Client: The target is UPF0102 protein BGO01_10970, from Bacteria.

Target sequence: MSRRPGTDAEDQAARYLTQLGYTLVTRRFKAQKGEIDLVALDGDTLVFVEVKERLTGFSPEEAVGSRKVSRLISASQEYINKMEEYSRAVRFDVIAIDRDGLRHHIGSIEP

Starting antibody Fv: VH: QVQLVESGAEVKKPGSSVKVSCKASGGISDTNVFSWVRQAPGRGLEWMGRFILLNGRTNYAQNFPGRVTITADKSTSTVYMELRSLTSDDTAVYYCARSNLFSPETVWGQGTMVTVSS VL: AIRMTQSPSTLSASVGDRVTITCRASQTIFKFLAWYQQKPGKAPKLLIYDASKLQSGVPSRFSGSGSGTEFTLTISSLQPDDFATYYCQQDGASPVYTFGQGTRLEIK

Structure prediction before any mutation:
């Protein structure tokens, strides 16, 4: 069975976050209105992480479309409700990975 | 090739403190993470804590409540572990280990024997 | 803290044997498990990282498998150099890392 391109990038992002001191809570949380690539804790802050990968061509930091952002926010609300995480601060990060390396954009998506 | 060189063996009295150094011969960078691990004679490995160069954060094992402090000095490429309120149960070899934010490779120091006796 | 339990505590085997050591975590650690080898008087040596990835320079007779809470280290054909103590370590699911208690592999 062949590996999906995003799986390796998500593995790199997950290892990076844990080495940075985050606690990895969930991978690939599927909600009715979207999916969250990684869910982590940065201290008391609940962090929803979008992993973007481009192996060739354009930079992975290319603008995230409004529909994608809306689906991510909806998925995060489903996560918070399911896990009863109502008391934590919430943050949305992007981790961009390409042939130039890994870049972590803290708080780069505002709800 | 990076080498981690730890300070020499120490003999300490109960109630005192010890500070072990770990110098990285190739330097240190913000991508480095340093851990301290100890091993009492005939016993297993016990993780003590870590220092994350990028953001200065530390994490400590619960077994050392308030007794361990890990610091770094970038100018001398040296990381320190201080263990306070020593007892004979703290007699062990103390290792430093270095990992990286982007790589799982871990480099280990040679170990520092700390003996706590009256 | 995440508890890591190894079995067996001691294992006797002969050169050429296939050997399996297991490690169980008290909660999911995804794949963030390392295996170390340690010989008397020496620092630990990393063998396997991310549950199954072989560290550079480590012989291919070593392999790792597992995810979640159950992990194994396998030595396919035991060599004289392999008699040592083996430790698993959770090194990524929590910022507080944890070693298993160790498995001493002895010559029969």
């Amino acid at each position: 069975m062949s590996r999906r391109p995003g799986t390796d990038a998500e593995d790199q992002a997950a290892r990076y976050l844990t080495q940075l001191g985050y606690t990895l809570v969930t991978r690939r949380f599927k909600a009715q209105k979207g999916e969250i690539d990684l869910v982590a804790l940065d201290g008391d802050t609940l962090v929803f992480v979008e992993v973007k990968e481009r192996l060739t061509g354009f930079s992975p930091e290319e603008a995230v479309g409004s529909r994608k952002v809306s689906r991510l926010i909806s998925a995060s609300q489903e996560y918070i409700n399911k896990m009863e995480e109502y008391s934590r601060a919430v943050r949305f990060d992007v981790i961009a990975i390409d042939r130039d390396g890994l870049r972590h954009h803290i708080g780069s998506i505002e709800p | 090739q990076v080498q981690l060189v730890e300070s020499g063996a120490e003999v300490k009295k109960p109630g005192s403190s010890v500070k072990v150094s770990c110098k990285a011969s190739g330097g240190i960078s913000d991508t480095n993470v340093f851990s301290w691990v100890r091993q009492a004679p005939g016993r297993g490995l016990e993780w003590m804590g870590r220092f994350i160069l990028l953001n200065g954060r530390t994490n400590y094992a619960q077994n050392f409540p308030g007794r361990v402090t890990i610091t770094a000095d970038k100018s001398t490429s040296t990381v320190y572990m201080e263990l306070r309120s020593l007892t004979s149960d703290d007699t062990a070899v103390y290792y430093c280990a270095r990992s990286n934010l982007f790589s799982p490779e871990t480099v280990w120091g040679q170990g520092t024997m700390v003996t706590v006796s009256s | 803290a995440i508890r890591m339990t190894q079995s067996p505590s001691t294992l006797s085997a002969s050169v050429g044997d296939r050997v399996t050591i297991t490690c169980r975590a008290s909660q999911t650690i995804f794949k963030f498990l390392a295996w170390y080898q340690q010989k008397p008087g020496k620092a630990p040596k990393l063998l396997i990282y991310d549950a199954s990835k072989l560290q550079s320079g480590v012989p291919s007779r070593f392999s790792g498998s597992g995810s979640g809470t159950e992990f194994t280290l396998t030595i396919s054909s035991l060599q004289p150099d392999d008699f040592a103590t083996y430790y698993c370590q959770q090194d990524g699911a929590s910022p507080v890392y944890t070693f298993g208690q160790g498995t001493r592999l002895e010559i029969k």

Consultant: Every structure and outcome here comes from computation, and none from measurement.

Client: Numbering along each chain, with HC and LC marking the binder's heavy and light chains, what comes of HC Leu54 to Trp with HC Leu101 to Phe?

Consultant: This variant scores below the starting design, which remains the incumbent. Both leucines, in CDR-H2 and CDR-H3, lie against target Leu20. HC Trp54 keeps that contact, but HC Phe101 loses it while retaining target Tyr16 and Gln19. HC Arg57 trades its salt bridge with target Asp42 for a hydrogen bond to the Leu20 backbone, and HC Asn55 loses its own bond there. The larger rings may disturb the fit around this helix.

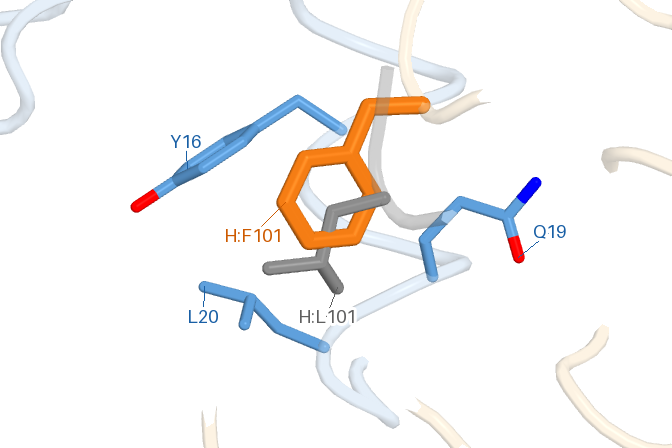
HC Leu101 to Phe beside target Tyr16, Gln19 and Leu20, with the old side chain gray, the new one orange and the target's residues blue. Only one of the repeated predictions is pictured each time, with dashes for its possible hydrogen bonds; the discussion ignores those that don't recur across predictions.

Client: What about HC Phe102 to Trp with LC Phe32 to Asp?

Consultant: The pair scores far below the incumbent, and the binder can no longer be placed reliably. HC Phe102 in CDR-H3 had rested against target Tyr16 and Leu102, and LC Phe32 in CDR-L1 against target Ala14, Arg15 and Leu24. Extra bulk at the first site or a charge against the largely nonpolar second site could be responsible.

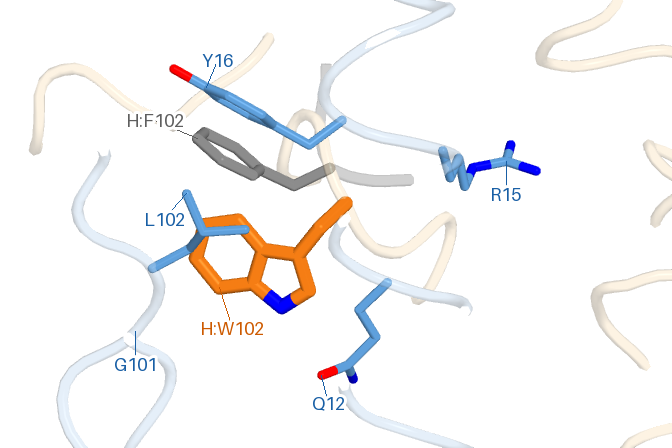
HC Phe102 to Trp, with target Arg15, Tyr16 and Leu102 among the residues drawn.

Client: And HC Arg57 to His with LC Phe32 to Leu?

Consultant: That scores above the incumbent and replaces it. HC His57, in CDR-H2, gives up the salt bridge to target Asp42 and finds no lasting partner. LC Leu32 keeps target Leu24 and touches Thr18 instead of Ala14 and Arg15. LC Phe30 now reaches target Val25 and Thr26, and LC Lys53 pairs with target Asp11, although backbone hydrogen bonds from LC Asp91 and LC Gly92 disappear. The smaller leucine may let CDR-L1 settle along the target's strand.

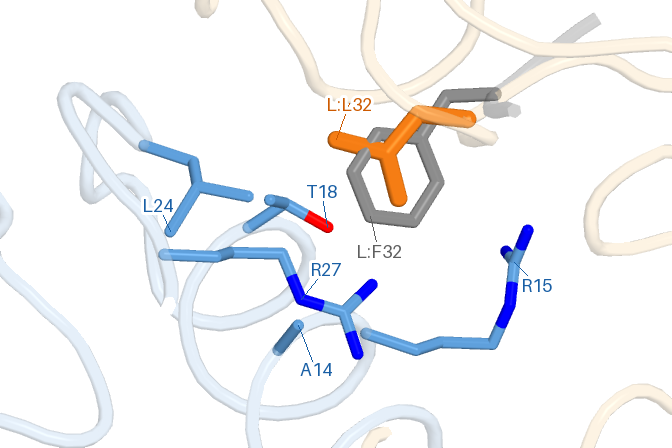
LC Phe32 to Leu among target Ala14, Arg15, Thr18, Leu24 and Arg27.

Client: How does HC Arg50 to Tyr fare with HC Leu101 to Phe?

Consultant: It scores far below the incumbent, with no dependable binding position predicted. HC Arg50 in CDR-H2 had hydrogen bonded to the backbone of target Thr18, which a rigid tyrosine may be unable to reach. Phenylalanine at HC 101 has now appeared in two lower-scoring variants, though never alone.

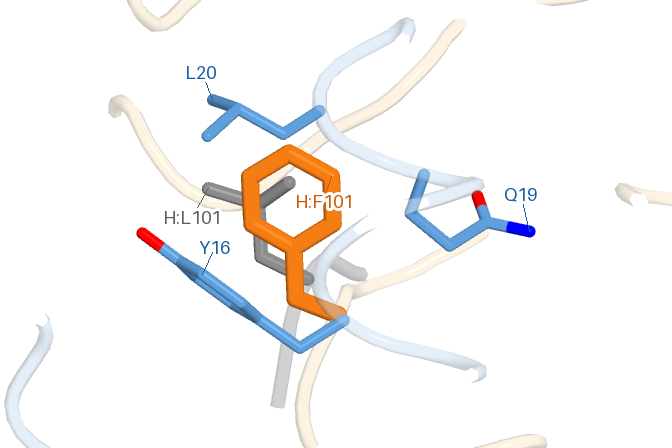
HC Leu101 to Phe, laid onto the earlier design's pose beside target Tyr16, Gln19 and Leu20.

Client: What happens with HC Ile52 to Phe and HC Leu54 to Trp?

Consultant: The variant falls far below the incumbent, and its placement on the target is uncertain. Both original CDR-H2 side chains touch target Leu20, at the end of the helix. Two aromatic rings may be too much to fit around that one leucine.

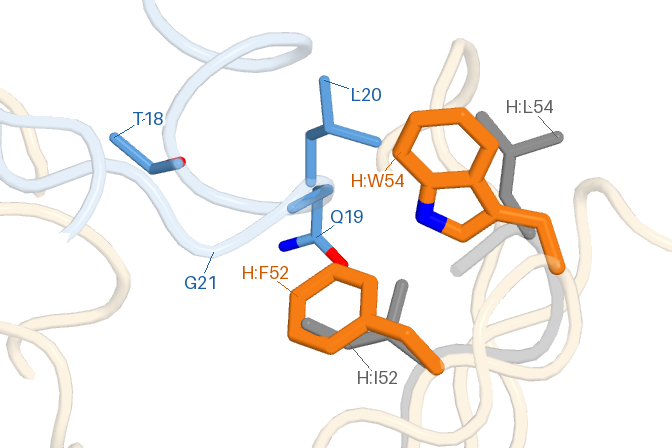
HC Ile52 to Phe and HC Leu54 to Trp, laid onto the earlier design's pose near target Thr18, Gln19, Leu20 and Gly21.

Client: And HC Thr106 to Val with LC Leu32 to Phe?

Consultant: Together they score far below the incumbent. HC 106, in CDR-H3, makes no persistent target contact with either side chain. LC Phe32 returns to target Ala14, Arg15 and Leu24, and the backbone bonds from LC Asp91 and LC Gly92 return too. However, LC Phe30 loses target Val25 and Thr26, and HC Ser99 loses its hydrogen bond to target Gln19. This suggests that the ring holds CDR-L1 away from the strand, though an indirect effect of the valine is possible.

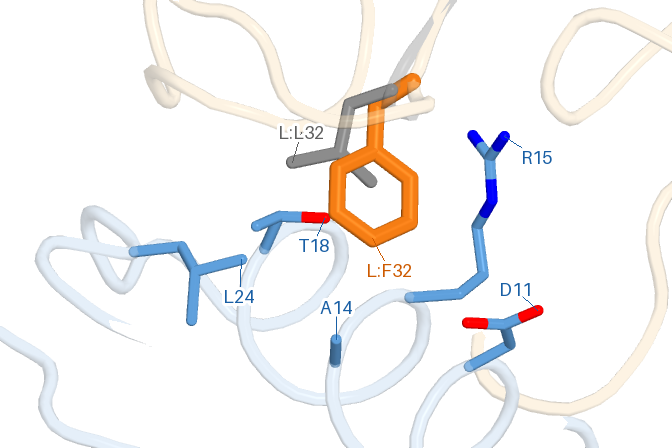
LC Leu32 to Phe among target Asp11, Ala14, Arg15, Thr18 and Leu24.

Client: What do LC Lys53 to Thr and LC Ala93 to Tyr do?

Consultant: They leave the design scoring far below the incumbent. LC Lys53 in CDR-L2 forms salt bridges with target Asp8 and Asp11, and the short, neutral threonine keeps neither. In CDR-L3, LC Ala93 grazes target Thr23 and Leu24, while tyrosine only grazes Thr23. HC Pro104 gains contact with target Arg15. The lost charge pairing is a plausible cause, but the tyrosine may share the blame.

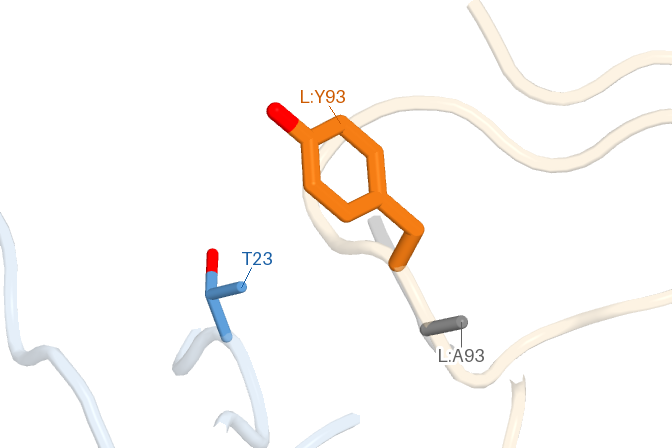
LC Ala93 to Tyr near target Thr23.

Client: What about HC His57 to Arg alone?

Consultant: It scores above the incumbent and is carried forward. The long, positive side chain restores the salt bridge to target Asp42 that histidine did not make. The design now differs from the start only by LC Leu32, so the earlier gain belongs to that leucine and came despite the histidine.

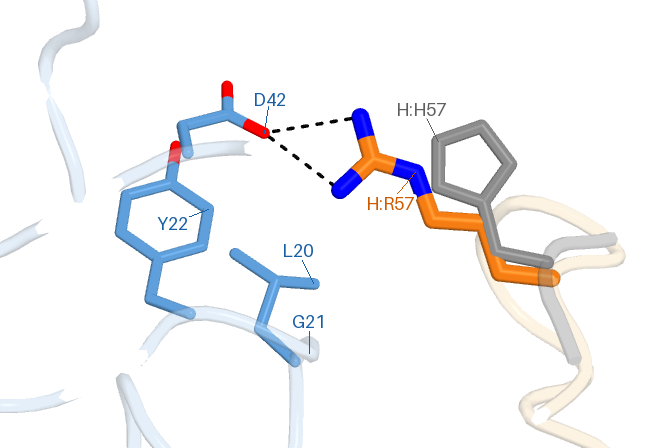
HC His57 to Arg with target Leu20, Gly21, Tyr22 and Asp42.

Client: How about HC Arg50 to Asp with HC Leu101 to Ile?

Consultant: This one scores far below the incumbent, and no trustworthy arrangement of the complex emerges. Aspartate cannot donate the hydrogen bond that HC Arg50 makes to the target's Thr18 backbone. Isoleucine branches closer to its backbone than leucine and may fit less well against target Tyr16, Gln19 and Leu20. Both replacements of HC Arg50 came with an edit at HC 101, so their effects remain entangled.

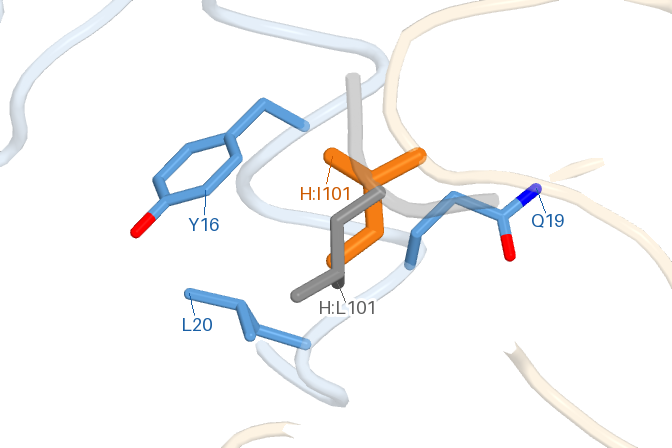
HC Leu101 to Ile beside target Tyr16, Gln19 and Leu20.

Client: And HC Ile52 to Val with HC Phe102 to Trp?

Consultant: The result scores below the incumbent. HC Val52 sits against target Leu20, which isoleucine only brushes in the incumbent, but HC Trp102 loses target Tyr16 and keeps just Leu102. The hydrogen bonds from HC Arg50 and HC Asn55 to the target's backbone also go. Tryptophan may be too large here, which would fit its earlier appearance, although neither variant isolates it.

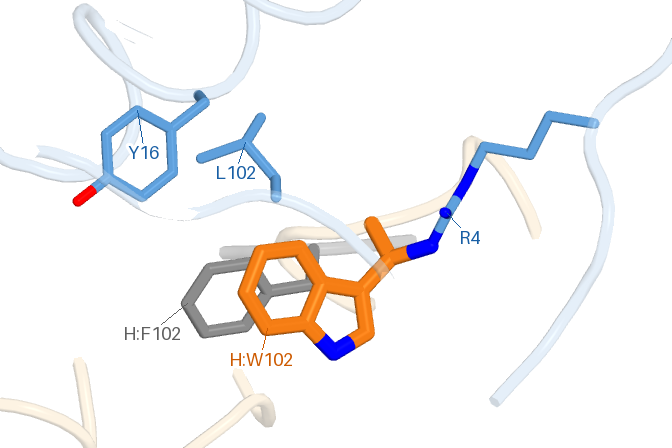
HC Phe102 to Trp with target Arg4, Tyr16 and Leu102.

Client: What comes of HC Ser99 to Gly with HC Phe102 to Tyr?

Consultant: It scores level with the incumbent, which stays. HC Tyr102 preserves the contacts with target Tyr16 and Leu102, as suits a ring so similar to phenylalanine. Glycine at HC 99, in CDR-H3, removes the hydrogen bond to target Gln19, so that bond appears dispensable.

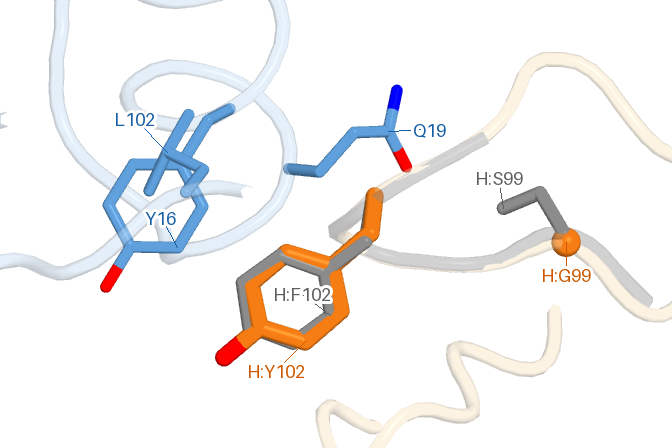
HC Phe102 to Tyr and HC Ser99 to Gly with target Tyr16, Gln19 and Leu102.

Client: What about HC Leu54 to Val with LC Asp91 to Ile?

Consultant: This pair scores above the incumbent and takes its place. HC Val54 has only a glancing contact with target Leu20. LC Asp91, in CDR-L3, formed a salt bridge with target Arg15 at the start but merely skims Thr18 in the incumbent. LC Ile91 hydrogen bonds to target Thr18 through its own backbone, and LC Leu32 gains target Ala14. Removing a charge that had lost its partner may help, but neither edit can be credited separately.

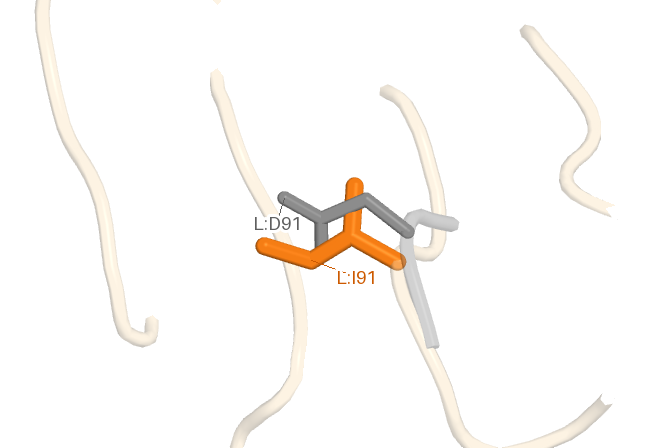
LC Asp91 to Ile, with no target residue close enough to be drawn.

Client: And HC Phe102 to Tyr by itself?

Consultant: The variant scores about even with the incumbent and is not kept. Either ring lies against target Tyr16 and Leu102, and the added hydroxyl brings no evident benefit.

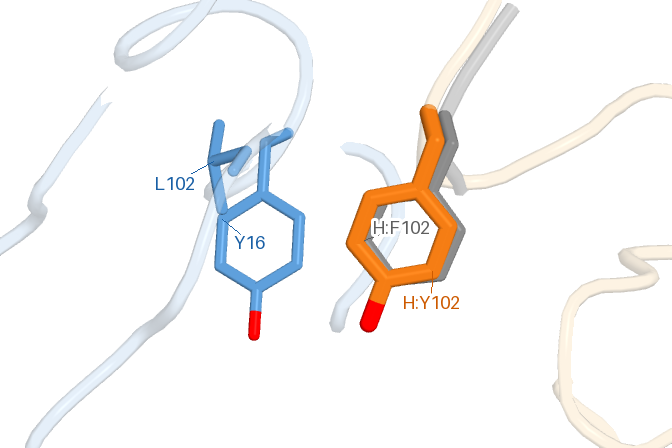
HC Phe102 to Tyr beside target Tyr16 and Leu102.

Client: How do HC Asn32 to Tyr and HC Ser99 to Ile fare?

Consultant: They score on a par with the incumbent, so it stands. HC 32, in CDR-H1, engages the target with neither side chain. HC Ile99 rests against target Gln19 instead of hydrogen bonding to it. LC Tyr97 shifts its bond from Gln19 to the target's Thr18 backbone, and LC Ile91 gains contact with target Arg15. The surroundings of Gln19 seem to tolerate several arrangements.

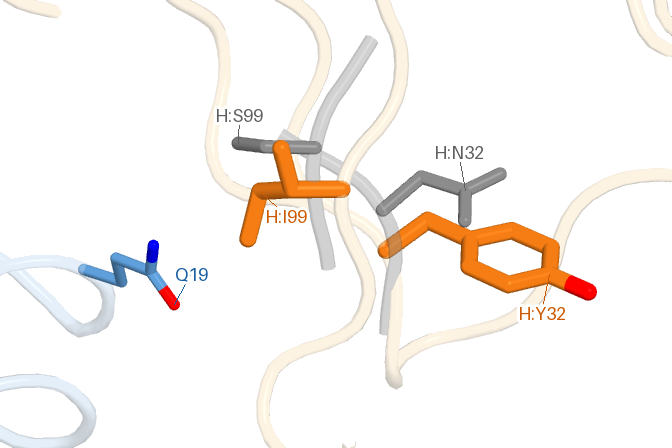
HC Ser99 to Ile and HC Asn32 to Tyr, with target Gln19.

Client: What about HC Phe102 to Tyr with LC Lys31 to Thr?

Consultant: It scores neither above nor below the incumbent and is set aside. HC Tyr102 keeps the usual contacts. LC Lys31, in CDR-L1, pairs with target Asp11 but sits near the positive target Arg27, whereas threonine hydrogen bonds to both. Losing an attraction and a repulsion together may roughly cancel. LC Tyr97 also loses its bond to target Gln19.

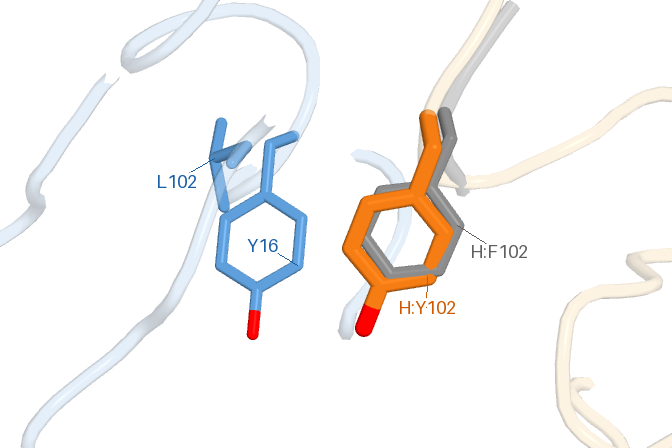
HC Phe102 to Tyr with target Tyr16 and Leu102.

Client: And HC Ser29 to Leu with HC Phe102 to Tyr?

Consultant: Their score roughly matches the incumbent's, and neither edit is kept. HC 29, in CDR-H1, has no consistent target contact before or after, and HC Tyr102 again meets target Tyr16 and Leu102. LC Lys53 lies more closely against target Asp8 and Asp11, to no clear advantage.

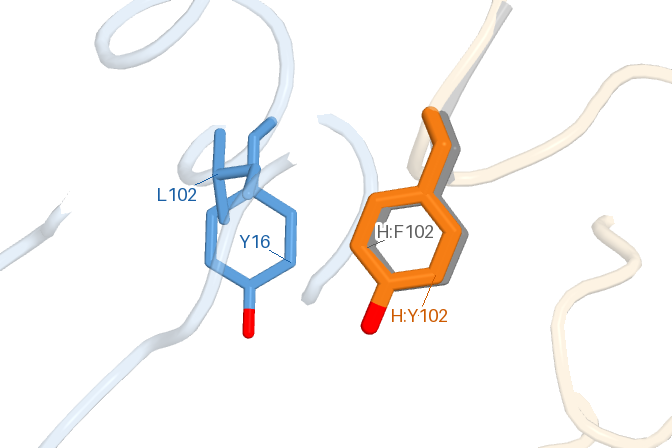
HC Phe102 to Tyr next to target Tyr16 and Leu102.

Client: Which design is best overall?

Consultant: The one carrying HC Leu54 to Val, LC Phe32 to Leu and LC Asp91 to Ile. It scores far above the start, and its interface is predicted with confidence.

Final sequence: VH: QVQLVESGAEVKKPGSSVKVSCKASGGISDTNVFSWVRQAPGRGLEWMGRFILVNGRTNYAQNFPGRVTITADKSTSTVYMELRSLTSDDTAVYYCARSNLFSPETVWGQGTMVTVSS VL: AIRMTQSPSTLSASVGDRVTITCRASQTIFKLLAWYQQKPGKAPKLLIYDASKLQSGVPSRFSGSGSGTEFTLTISSLQPDDFATYYCQQIGASPVYTFGQGTRLEIK

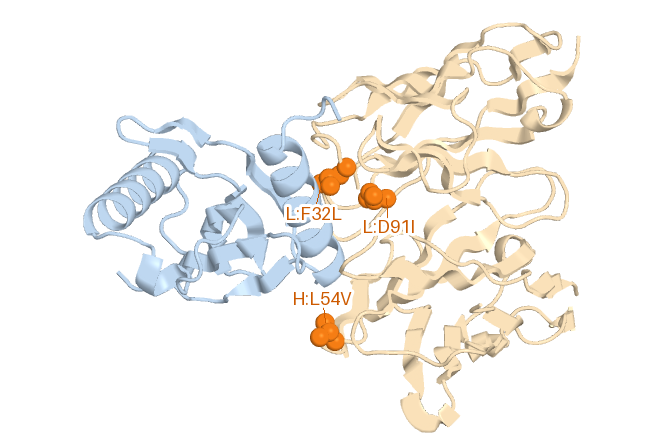
The whole final complex, with the target pale blue, the binder pale orange and the side chains that differ from the start as orange spheres.

Client: What does this target want from a binder?

Consultant: The predictions favor moderately sized nonpolar side chains against its helix and neighboring strand. That means leucine at LC 32 against target Ala14 and Leu24, phenylalanine at LC 30 along target Leu24 to Arg27, leucine at HC 101 against target Tyr16, Gln19 and Leu20, and phenylalanine or tyrosine at HC 102 against target Tyr16 and Leu102. Valine at HC 54 and isoleucine at LC 91 are favored as a pair.

Around these, they favor complementary charges, most clearly HC Arg57 with target Asp42. The best design also retains LC Lys53 with target Asp8 and Asp11, LC Asp50 with target Arg15, and hydrogen bonds from HC Arg50 and HC Asn55 to the target's backbone. HC 99 and LC 31 appear more forgiving.

The predictions disfavor phenylalanine at LC 32 and histidine at HC 57. On the evidence of paired edits only, they also argue against aromatic rings at HC 52, 54 and 101, tryptophan at HC 102, aspartate at LC 32, and removing the positive charge at HC 50 or LC 53.